Student: A lone tyrosine stands out in this site on the toxin ParE1, our target.

The target sequence is: MRKPKYKLELLTPAQRELEEIALVHMELVGVESARKITDRIYNALDHLRSHPNMGIACIDKMLRSESYRMLICGHYLCFYRLLGETIFVYHIVDGRANYTRLLADLPMQGESND

The starting minibinder is: MSMTKEELKAFLRSRLSPRQFRLFIGPYGDELEEIARNGGEEAVREYLRKNSTRSFRWLFKKVLKN

In silico complex, binder last:
């Protein structure tokens, strides 16, 4: 049995985004599709508790300097970073949609100026 | 002891946003209605406690908070 090293926390925006993904799948395909997609995304994120660097570093220099990474799950993108003992998931977005606006809201720390 | 379908829906709506209510009642509604009919609010709460570790555990916690 594997013991994960880190905790996983979905912040409120990410929780709402996963809820929206499930609702879209439920309306367009059905309840089972909604369960499958949300379980697949959550399980991929849960794996970060043992493999925090499994995602890719962000291309944007500012995001990369703040340790943001992106986990790709199908066509969904999960933006996260490790702070202390916790992996925080900030956004879960459709990679085919215009998500750039959401990335502007990611928190930045002042220490990065050094 | 028993909880009707409408009482169950009122219980959930008082604790969830409209979008969260739809997400909750879709996958779990039929099972919860049977549980509510057979064992009332306490049976519903016990079911939610047992299932709070699923992908949407924040919704289960939100329903149980009050």
């Amino acid at each position: 049995m594997r013991k994960p090293k880190y905790k996983l926390e979905l912040l409120t925006p990410a929780q709402r985004e996963l809820e929206e993904i499930a609702l879209v799948h439920m309306e367009l395909v059905g309840v089972e599709s909604a369960r499958k997609i949300t379980d697949r995304i959550y399980n991929a994120l849960d794996h970060l508790r043992s493999h925090p660097n499994m995602g890719i570093a962000c291309i944007d220099k500012m995001l990369r300097s703040e340790s943001y990474r992106m986990l790709i799950c199908g066509h969904y993108l999960c933006f996260y970073r490790l702070l202390g003992e916790t992996i925080f998931v900030y956004h879960i977005v459709d990679g085919r949609a215009n998500y750039t606006r959401l990335l502007a809201d990611l928190p930045m720390q002042g220490e990065s100026n050094d | 002891m028993s909880m009707t379908k409408e009482e169950l829906k009122a219980f959930l709506r008082s604790r969830l946003s409209p979008r969260q209510f739809r997400l909750f009642i879709g996958p779990y509604g039929d099972e919860l209605e049977e549980i509510a009919r057979n064992g009332g609010e306490e049976a519903v709460r016990e079911y939610l406690r047992k299932n709070s570790t699923r992908s949407f555990r924040w919704l289960f916690k939100k329903v149980l908070k009050n």

Tutor: Every structure and binding outcome here comes from computation rather than experiment.

Student: Binder R57, in helix 4, hydrogen-bonds to that tyrosine, target Y42. Does R57Y help or harm?

Tutor: It helps predicted binding and is carried forward. Y57 rests against target Y42 and hydrogen-bonds to the backbone of target L10. A rigid ring with a polar tip probably suits both partners.

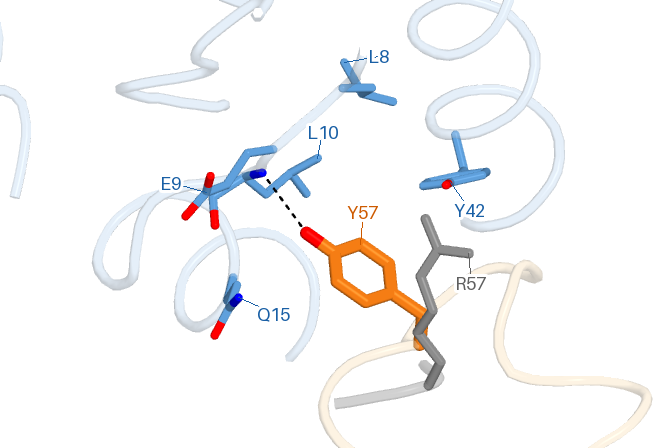
R57Y near target L10 and Y42, with the old side chain gray, the new one orange and target residues blue. Only one of the repeated predictions is pictured each time, with dashes for its possible hydrogen bonds; the text counts only contacts that most of the models share.

Student: In helix 2, binder L23 contacts target E19, A22 and L23, while binder G26 grazes target M26 and V31. Is binding better or worse with L23I and G26S?

Tutor: Far worse, the prediction says, with no reliable bound arrangement. Either change might crowd the target helix.

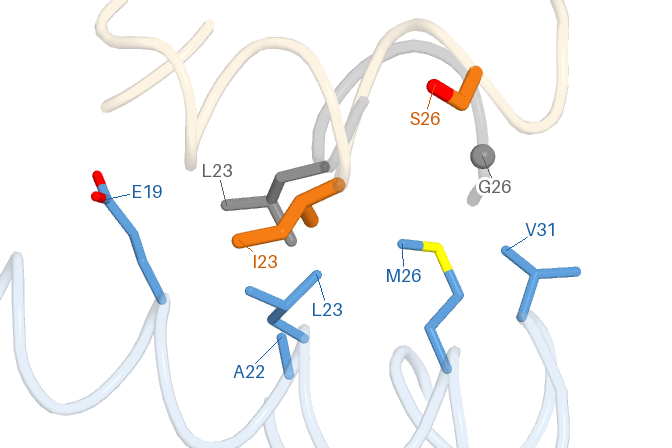
L23I and G26S near target E19, A22, L23, M26 and V31.

Student: Binder loop residue S55 hydrogen-bonds to target D39 and touches target Y42. After S55P, is binding more or less avid?

Tutor: Apparently neither; predicted binding is about the same, and serine stays. Proline touches both residues without the hydrogen bond, suggesting that bond is dispensable.

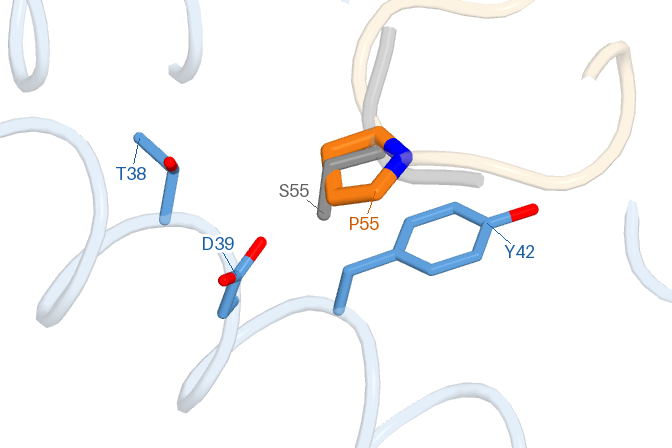
S55P beside target T38, D39 and Y42.

Student: Binder E31 forms a salt bridge with target R35, and binder loop residue F56 nestles against target L18, E19, A22 and T38. Would you keep E31D with F56D?

Tutor: Drop it; predicted binding suffers greatly, and no convincing complex emerges. Burying a charge in place of the ring is a likely cause, though E31D may contribute.

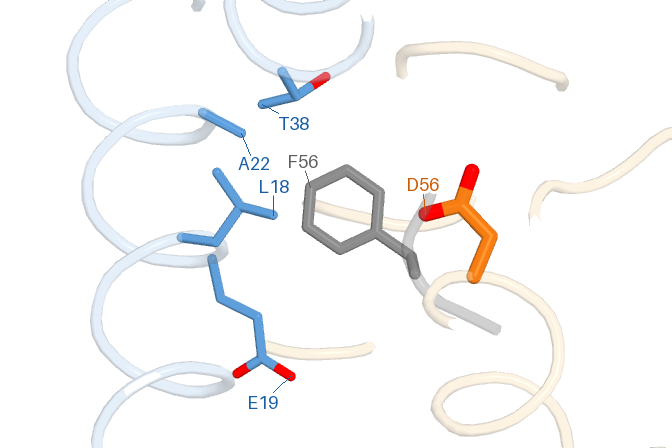
F56D laid onto the earlier design's pose, with target L18, E19, A22 and T38.

Student: Binder Q20, in helix 2, only brushes target R16 and E19. How does Q20V compare with the best design so far?

Tutor: It falls far short in predicted affinity, and its placement is uncertain. Those faint contacts don't explain this, although valine is a poor helix former.

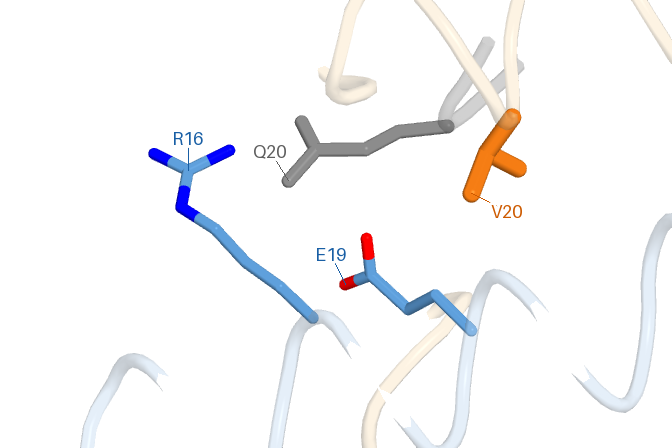
Q20V near target R16 and E19.

Student: Does Q20R help or harm alongside Y57E, which replaces the ring touching target L10 and Y42?

Tutor: It harms predicted binding severely, leaving no dependable docking. Losing the ring may matter, but the changes can't be separated.

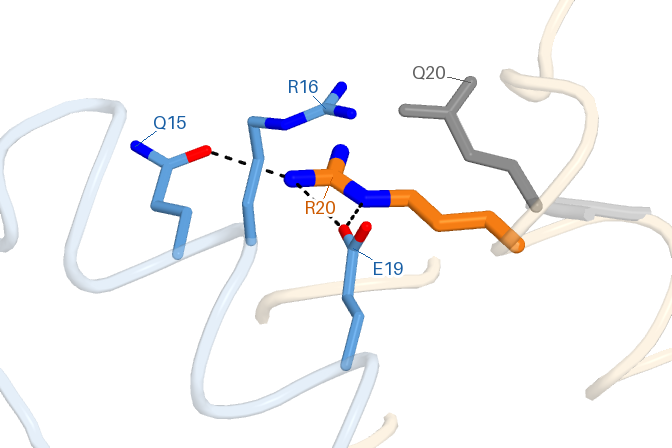
Q20R near target Q15, R16 and E19.

Student: In the binder loop, T53 grazes target Y42, and R54 lies near target R35. Is binding better or worse with T53D and R54S?

Tutor: Better, by prediction, so both are carried forward. Each new residue only skims target Y42. Relieving repulsion between the arginines is plausible, though neither change earns the credit alone.

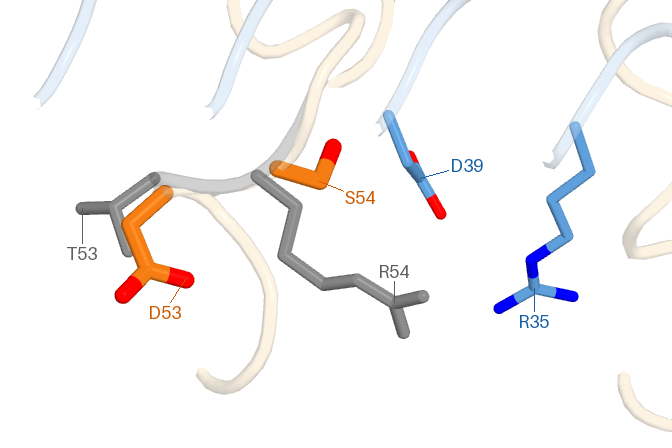
T53D and R54S with target R35 and D39.

Student: Binder L23 lies against target E19, A22 and L23. After L23Y, is binding more or less avid?

Tutor: Less avid, as modelled. Tyrosine keeps target A22 and L23 but loses E19, perhaps because a flat ring fits less snugly than leucine.

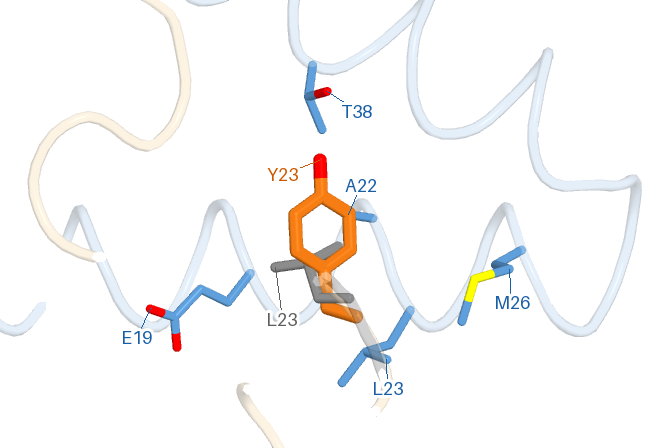
L23Y among target E19, A22, L23, M26 and T38.

Student: Binder D53 hardly reaches target Y42. Would you keep D53W?

Tutor: Drop it; predicted binding suffers. Tryptophan hardly reaches it either, so the contacts offer no explanation.

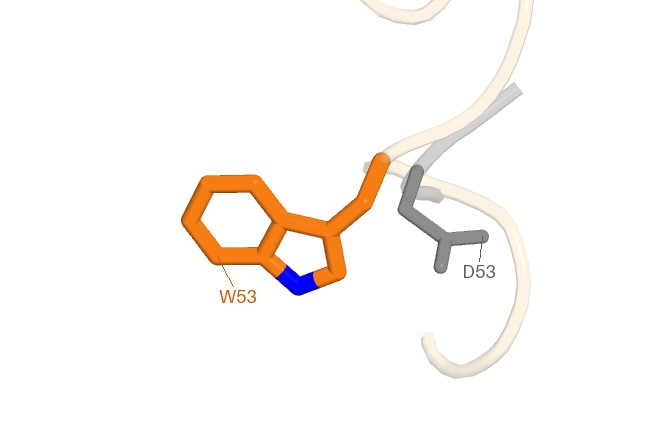
D53W, with no target residue close enough to draw.

Student: Binder S55 hydrogen-bonds to target D39, binder Y57 to target L10, and both touch target Y42. How does S55P with Y57R compare with the best design so far?

Tutor: It falls short in predicted affinity. Yet proline touches target T38, D39 and Y42, and arginine hydrogen-bonds to target Y42 and the target L8 backbone. Since S55P alone looks neutral, losing the ring is the likelier cause.

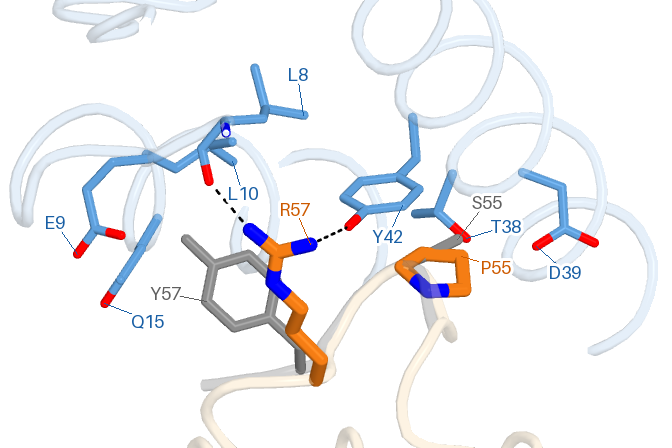
S55P and Y57R near target L8, L10, T38, D39 and Y42.

Student: In helix 2, binder R19 pairs with target E20 and touches target L23, while binder L23 meets target E19, A22 and L23. Does R19L with L23D help or harm?

Tutor: It harms predicted binding badly, and the mutant finds no trustworthy position. Removing a positive charge and adding a negative one probably sits poorly beside the target's glutamates.

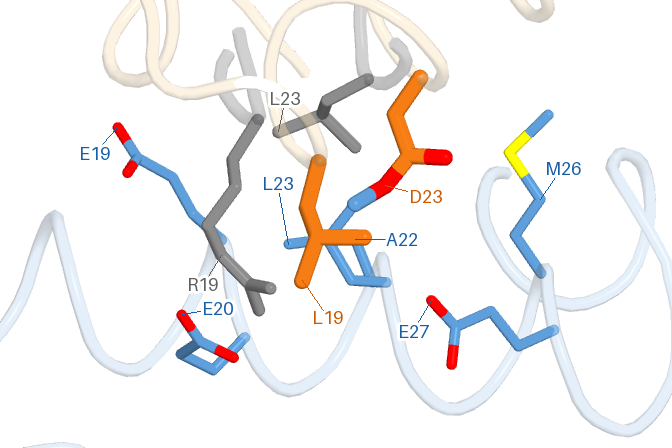
R19L and L23D near target E19, E20, A22 and L23.

Student: Binder F56 contacts target L18, E19 and T38, and binder Y57 contacts target L10 and Y42. Is binding better or worse with F56G and Y57A?

Tutor: Far worse, as computed, with no credible complex. Removing both rings presumably hollows out the interface.

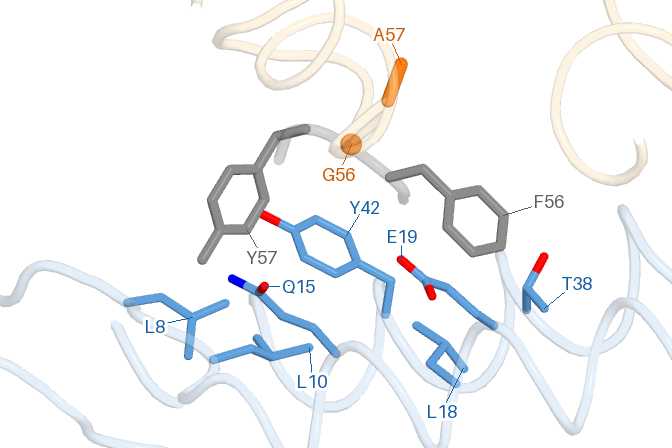
F56G and Y57A laid onto the earlier design's pose, with target L10, L18, E19, T38 and Y42.

Student: Binder P27, in helix 2, leans on target V31. After P27L, is binding more or less avid?

Tutor: Far more avid, the prediction suggests, so it is carried forward. L27 meets target M26 and makes a backbone hydrogen bond with target R35. Leucine's longer nonpolar reach may help, as may removing proline from a helix.

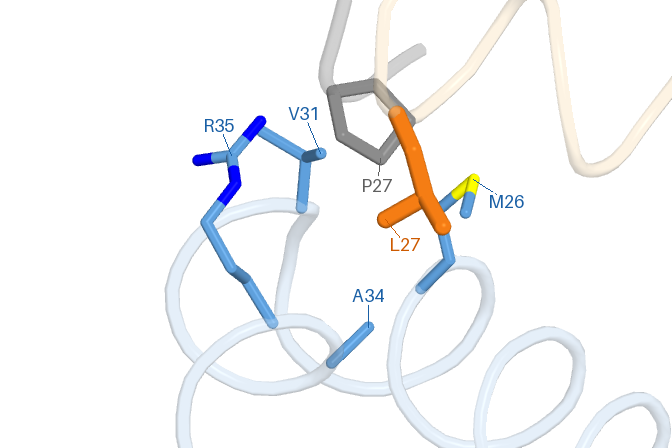
P27L near target M26, V31, A34 and R35.

Student: Binder G26 skims target M26 and V31, next to where binder L27 meets M26. Would you keep G26I with L27A?

Tutor: Drop it; predicted binding suffers greatly. Isoleucine engages target M26 and V31, but alanine keeps only the backbone bond, and binder L23 loses target A22. The relocated bulk may wedge the helices apart.

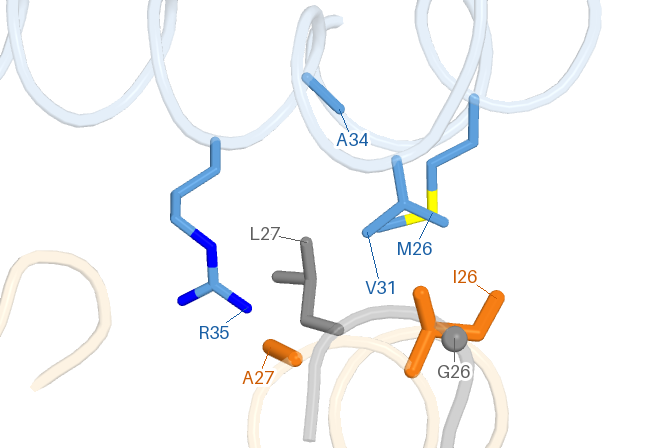
G26I and L27A near target M26, V31, A34 and R35.

Student: Binder R19 forms a salt bridge with target E20. How does R19K compare with the best design so far?

Tutor: It matches closely in predicted affinity, and arginine stays. Lysine preserves the bridge and touches target L23, so either positive side chain seems adequate.

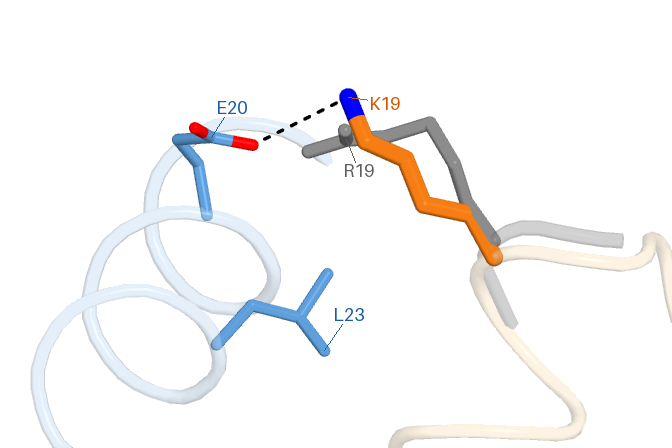
R19K beside target E20 and L23.

Student: Binder F56 sits against target L18, E19 and T38, while binder L59, in helix 4, grazes target E19. Does F56S with L59A help or harm?

Tutor: It harms predicted binding severely. Serine only brushes target D39, and alanine still grazes target E19. Binder L23 gains target M26, but binder W58 loses its hydrogen bond to target E19. The missing ring is the likely problem, though no mutant isolates it.

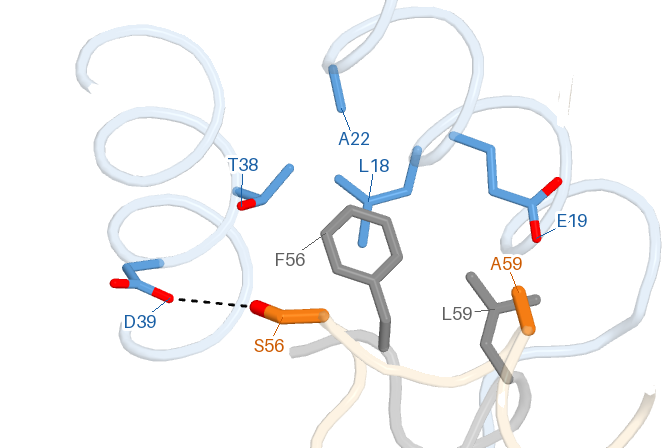
F56S and L59A near target L18, E19, A22, T38 and D39.

Student: Binder L23 still touches target E19, A22 and L23. Is binding better or worse with L23W?

Tutor: Far worse, by prediction. Tryptophan loses target A22, and a hydrogen bond from binder Q20 to target E19 disappears. Binder L27 gains target A34 and binder E31 pairs with target R35, suggesting that the bulky ring shifts the helix.

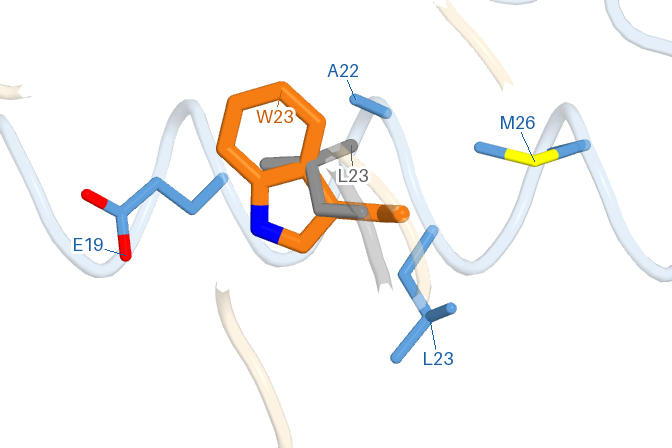
L23W near target E19, A22, L23 and M26.

Student: Which design is best overall?

Tutor: The one with P27L, T53D, R54S and R57Y, predicted to bind far better than the start, with a confidently modelled interface: MSMTKEELKAFLRSRLSPRQFRLFIGLYGDELEEIARNGGEEAVREYLRKNSDSSFYWLFKKVLKN

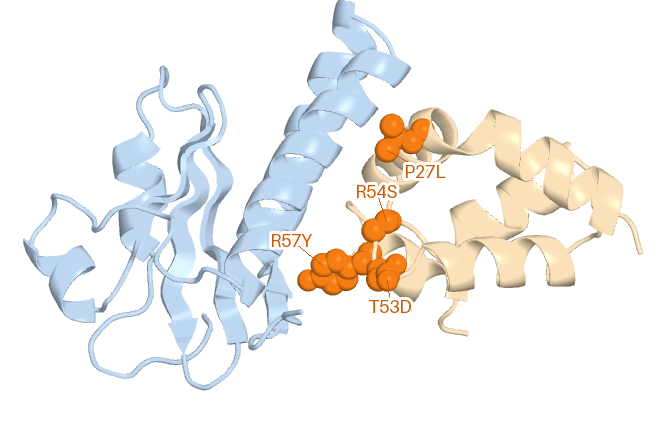
The final complex, with the target pale blue, the binder pale orange and side chains that differ from the start as orange spheres.

Student: What does this target want from a binder?

Tutor: The predictions favor an aromatic cluster on the binder: F56 against target L18, E19 and T38, Y57 spanning target L10 and Y42, and W58, never varied, against target L10, Q15 and L18. Along helix 2, they favor leucines at 23 and 27 for target A22, L23 and M26, a positive residue at 19 for target E20, and glutamine at 20 for target E19. In the loop, they favor D53 with S54 and accept serine or proline at 55.

They disfavor aromatic rings at binder position 23, valine at 20, tryptophan at 53, and mutants that strip the rings from 56 or 57. A positive charge near target R35 is probably best avoided too.